User: The target is the phage gp6-like head-tail connector protein from Erysipelotrichaceae.

Target sequence: MDKILEKVKVALRIKNSTAYDDEIETYIRACLYDLDRLNIVYEPDDPEDEIITCIICYVKSKFGSGNESYKESMKAAYRDLRMAIFLDKSHRW

Starting nanobody, numbered sequentially along the chain: QVQLVETGGGLVQPGGSLRLSCTASGFTFEDYPMTWYRQAPGKQRELVAVILRDPSITNYTDSVRGRFTISRDNTKNMVYLQMNSLKPEDTAVYYCNVEDYDSWGQGTQVTVSS

Model: All structures and binding effects here are predicted, not measured.

User: What does changing the nanobody's D to S at position 31 and P to I at position 33, both in CDR1, do to binding?

Model: It weakens predicted binding. Neither this candidate nor the starting design docks reliably, so contacts cannot explain why. The start remains the incumbent.

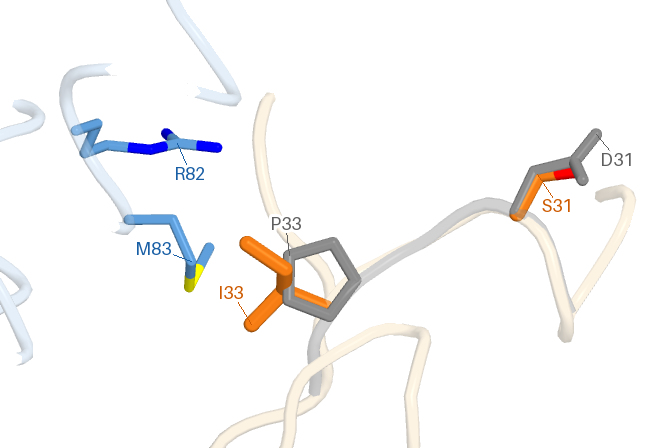
Positions 31 (D to S) and 33 (P to I) near target R82 and M83, with old side chains gray, new ones orange and target residues blue. These views use one predicted model apiece and draw its polar contacts as dashes; a bond that most other predictions lack is treated as absent in the text.

User: Would you keep or drop D to G at position 100, in CDR3?

Model: Drop it; predicted binding suffers. Glycine removes a negative charge and loosens the backbone, but the placement stays uncertain.

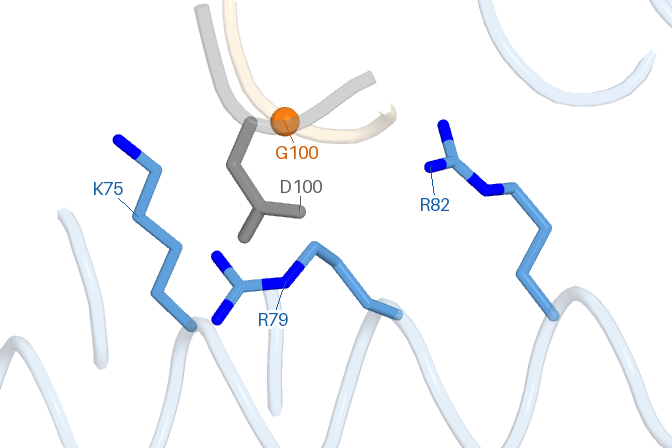
D to G at position 100, with target K75, R79 and R82.

User: Is D to T at position 100 stronger or weaker than the incumbent?

Model: Weaker, as modelled. Threonine is polar but uncharged, and no dependable contacts emerge.

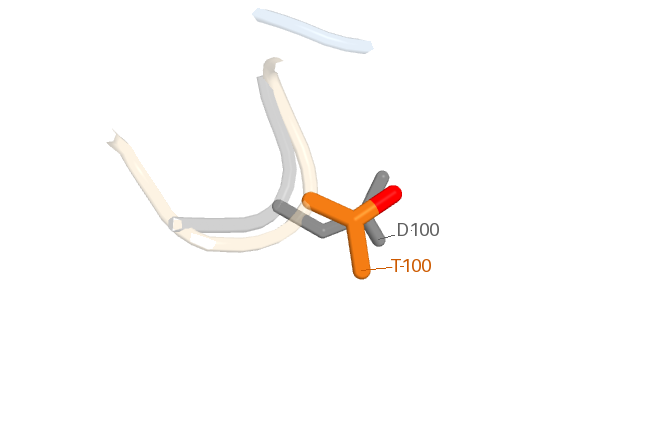
D to T at position 100, with no target residue close enough to draw.

User: What does D to K at position 100 do?

Model: It lowers expected affinity. The charge is reversed, but the binding mode remains unresolved.

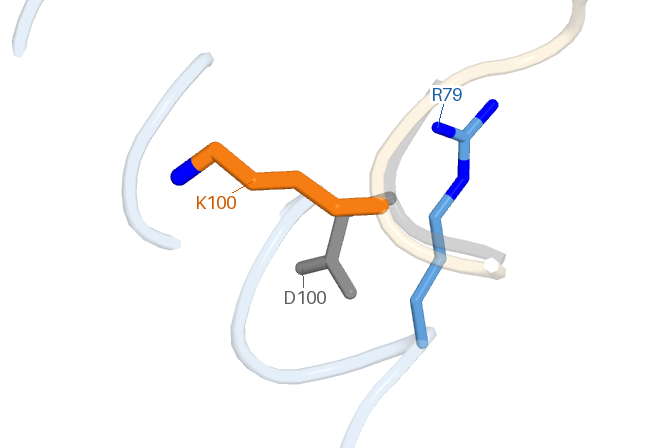
D to K at position 100, with target R79.

User: Keep or drop L to I at position 52, in CDR2, with D to S at position 100?

Model: Drop them; computed binding falls. One reshapes a hydrophobic side chain and the other removes a charge, and their effects cannot be separated.

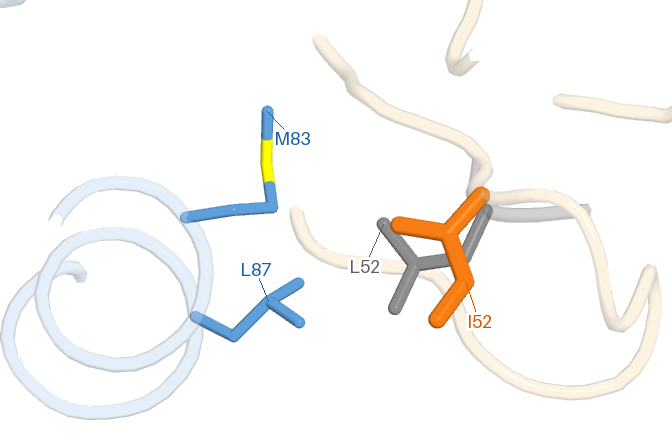
L to I at position 52, with target M83 and L87.

User: Stronger or weaker with Y to H at position 32, in CDR1, and D to T at position 100?

Model: Weaker, by prediction. Threonine already fares worse alone, and adding the smaller histidine ring brings no settled interface.

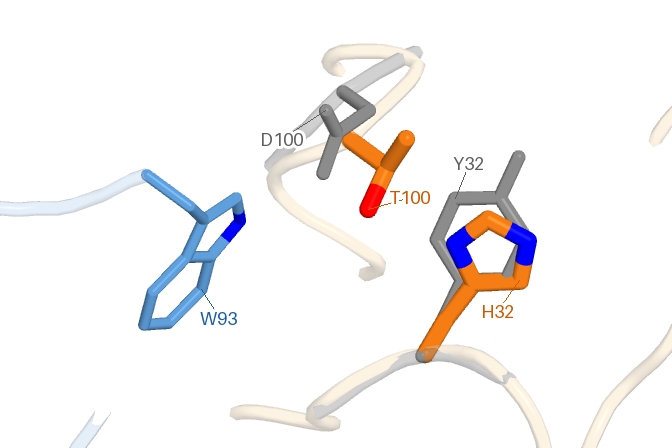
Y to H at position 32 and D to T at position 100, with target W93.

User: How does Y to D at position 32 affect binding?

Model: Modelled binding weakens. A short acid replaces an aromatic ring, with no trustworthy contacts to compare.

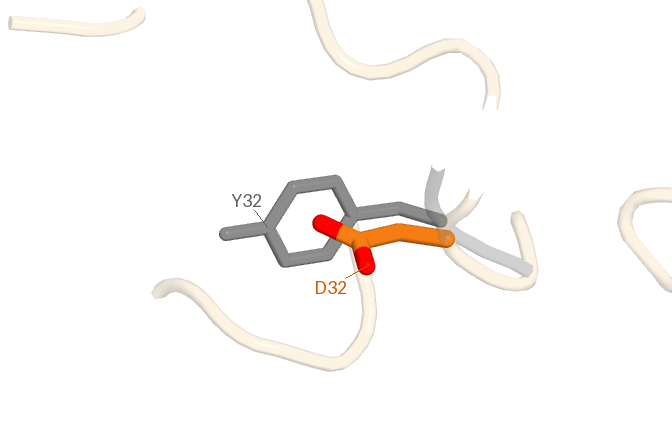
Y to D at position 32, with no target residue close enough to draw.

User: Would you keep P to L at position 33?

Model: No; predicted binding suffers. Proline's rigidity may help shape CDR1, though the uncertain docking leaves that speculative.

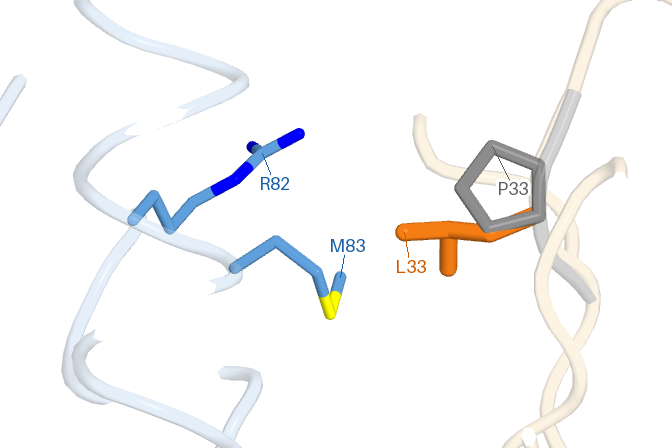
P to L at position 33, with target R82 and M83.

User: Is L to F at position 52 with D to Y at position 100 stronger or weaker?

Model: It is expected to be weaker. Two new aromatic rings still give no clear placement, so the start stays the incumbent.

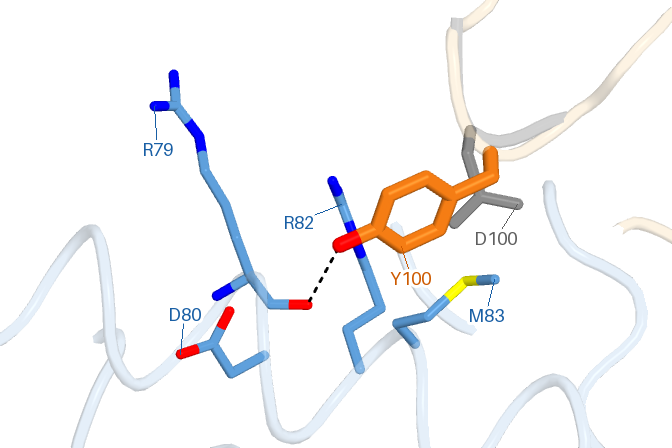
D to Y at position 100, with target R79, D80, R82 and M83.

User: What do L to Y at position 52 and I to R at position 57, both in CDR2, do?

Model: They greatly strengthen predicted binding, and this candidate becomes the incumbent. The nanobody now docks convincingly. Its Y52 lies against target D80, M83 and A84, while its R57 only grazes target A84. A broad ring with a polar tip plausibly suits this partly greasy, partly charged helical surface, but neither change is tested alone.

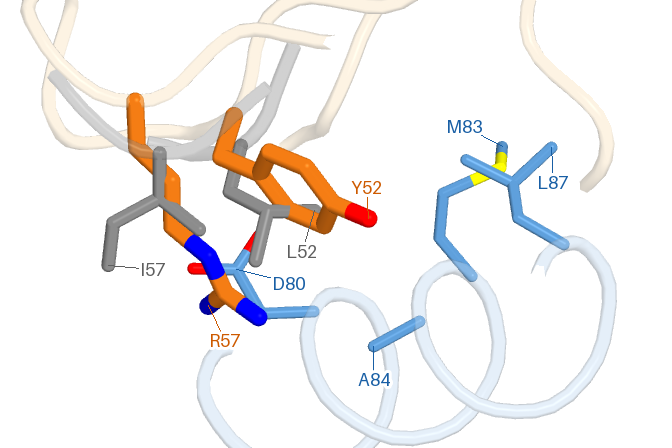
L to Y at position 52 and I to R at position 57, with target D80, M83, A84 and L87.

User: Keep or drop Y to G at position 52 with R to K at position 57?

Model: Drop them; modelled binding suffers badly and the defined pose disappears. Glycine has no ring to cover target D80, M83 and A84, while lysine keeps the charge at a marginal contact. Losing tyrosine seems the likelier cause, though the pair cannot prove it.

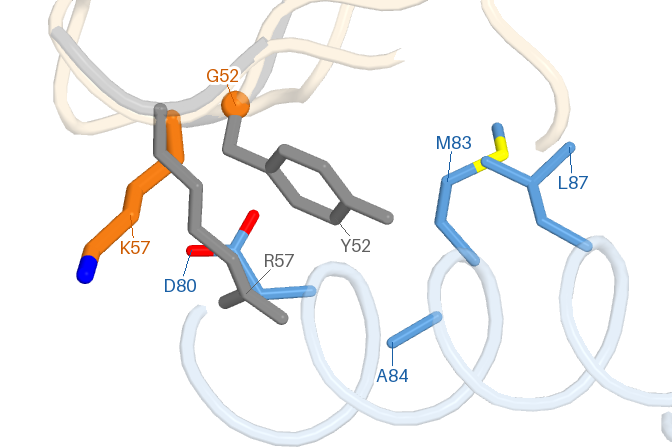
Y to G at position 52 and R to K at position 57, with target D80, M83, A84 and L87.

User: Stronger or weaker with D to Q at position 100?

Model: Much weaker, as computed. The incumbent's D100 forms salt bridges with target R79 and R82, and with glutamine the docking becomes unreliable. A neutral amide can hydrogen-bond, but probably cannot replace an acid between two arginines.

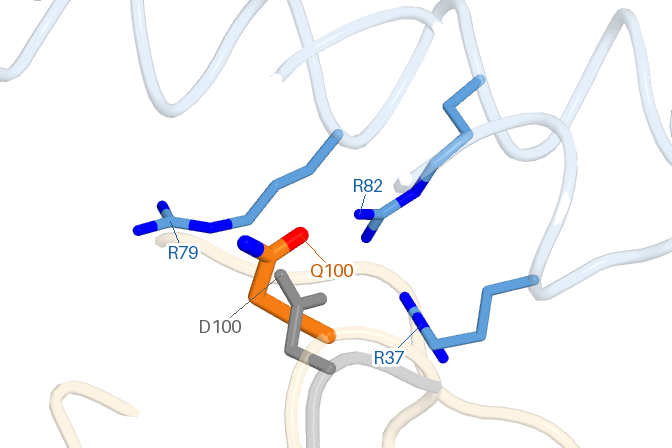
D to Q at position 100, with target R37, R79 and R82.

User: What does E to I at position 99, in CDR3, do?

Model: It strengthens predicted binding, making this the incumbent. Like the glutamate, isoleucine has a backbone hydrogen bond to target R37 and rests against M83, but it also contacts target L38 and R82. A hydrophobic side chain likely fits better among leucine, methionine and the arginine's hydrocarbon stem.

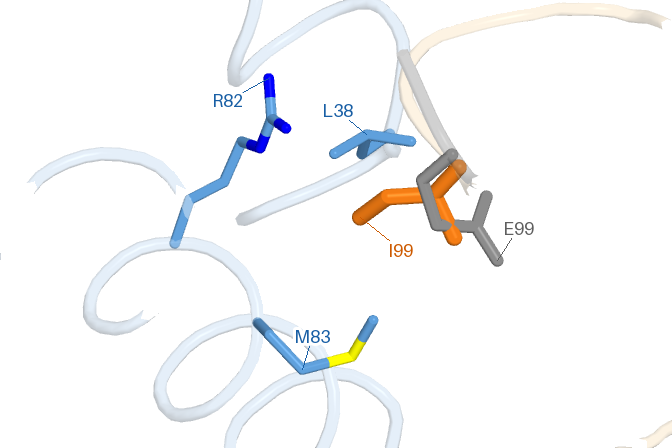
E to I at position 99, with target L38, R82 and M83.

User: Keep or drop R to K at position 53 with N to Y at position 59, both in CDR2?

Model: Drop them; expected affinity falls sharply, and the placement becomes uncertain. The incumbent's R53 leans on target A76 and D80, hydrogen-bonding to the backbone of A76 and forming a salt bridge with D80. Its N59 just brushes target L87 and W93. Lysine may not manage both bonds, or tyrosine may crowd the edge; either could be responsible.

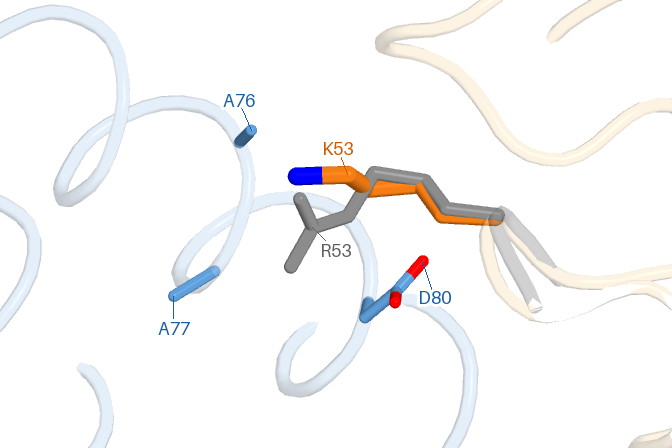
R to K at position 53, with target A76, A77 and D80.

User: Is D to W at position 31 stronger or weaker?

Model: Weaker, in the prediction. Tryptophan retains the backbone hydrogen bond to target R79 and adds contact with target A76, so the contacts don't explain the loss. Perhaps the acid's charge helps near that arginine.

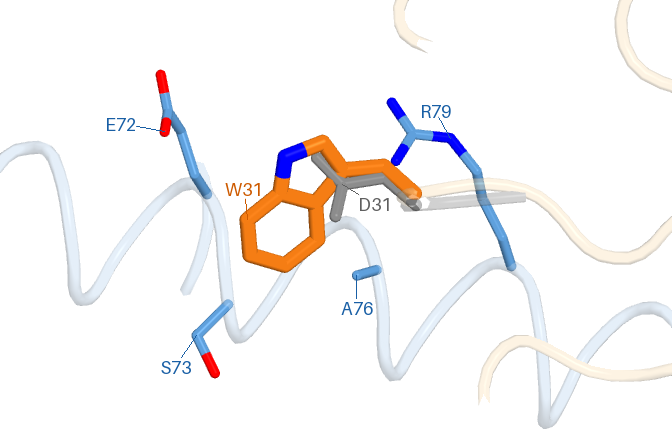
D to W at position 31, with target E72, S73, A76 and R79.

User: What do Y to H at position 52 and D to K at position 100 do?

Model: They greatly weaken modelled binding, and the nanobody shifts. Position 52 trades target D80, M83 and A84 for L87. Position 100 gives up its salt bridges to target R79 and R82 for one to D80.

Nanobody D31 and Y32 lose their hold on target R79, while nanobody Y32, P33 and T35 gain contacts with target M83, L87 and F86, respectively. Repulsion between lysine and the arginines could drive the move, but histidine may contribute.

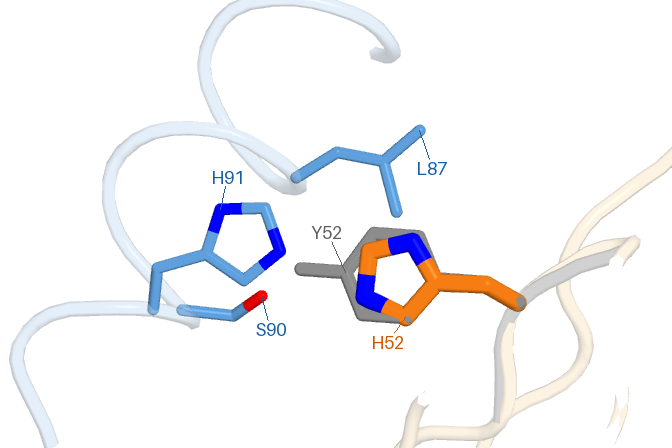
Y to H at position 52, with target L87, S90 and H91.

User: Would you keep D to P at position 100?

Model: No; predicted binding drops steeply, leaving no reliable pose. Proline constrains the loop and cannot form salt bridges with target R79 and R82. Every replacement tried here removes the negative charge, which suggests a shared cause.

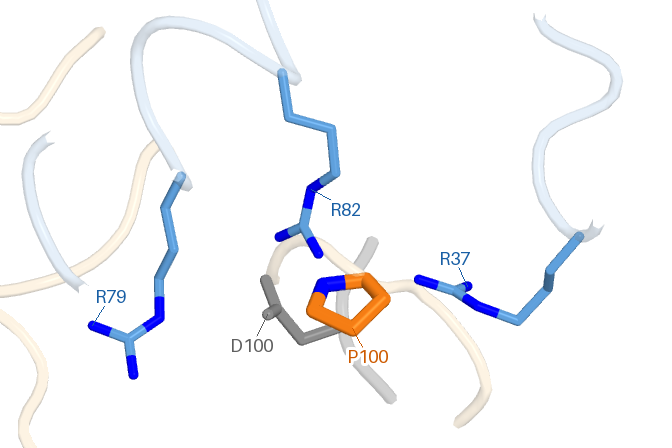
D to P at position 100, with target R37, R79 and R82.

User: Which design is best overall, and what does this target want?

Model: The best carries L to Y at position 52, I to R at position 57 and E to I at position 99. It has a confidently modelled interface and is predicted to bind far better than the start.

Its sequence: QVQLVETGGGLVQPGGSLRLSCTASGFTFEDYPMTWYRQAPGKQRELVAVIYRDPSRTNYTDSVRGRFTISRDNTKNMVYLQMNSLKPEDTAVYYCNVIDYDSWGQGTQVTVSS

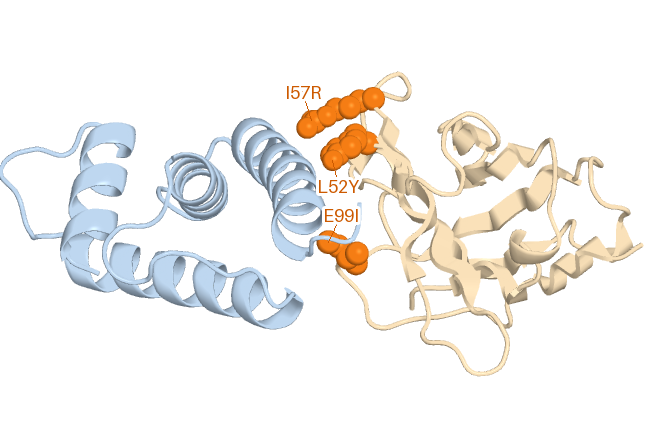
The whole final complex, with the target pale blue, the nanobody pale orange and side chains that differ from the start as orange spheres.

The predictions favor a binder that covers the hydrophobic surface around target M83 and complements the charges beside it. That means an acid at nanobody position 100 for target R79 and R82, and hydrophobic isoleucine at 99 for target L38 and M83. They also favor tyrosine at 52 over target D80, M83 and A84, and arginine at 53 for target A76 and D80, although both are tested only alongside other changes, as is the lightly engaged R57.

Around this core, nanobody D31, Y32 and P33 hold target R79, and nanobody P33, T35 and V50 meet target M83. Nanobody V50 and framework L47 cover target L87 and W93, with framework T61 also touching W93.

The predictions argue against removing or reversing the charge at position 100, against the paired changes that shrink Y52 or replace R53, and against adding bulk at position 31 just to gain a contact.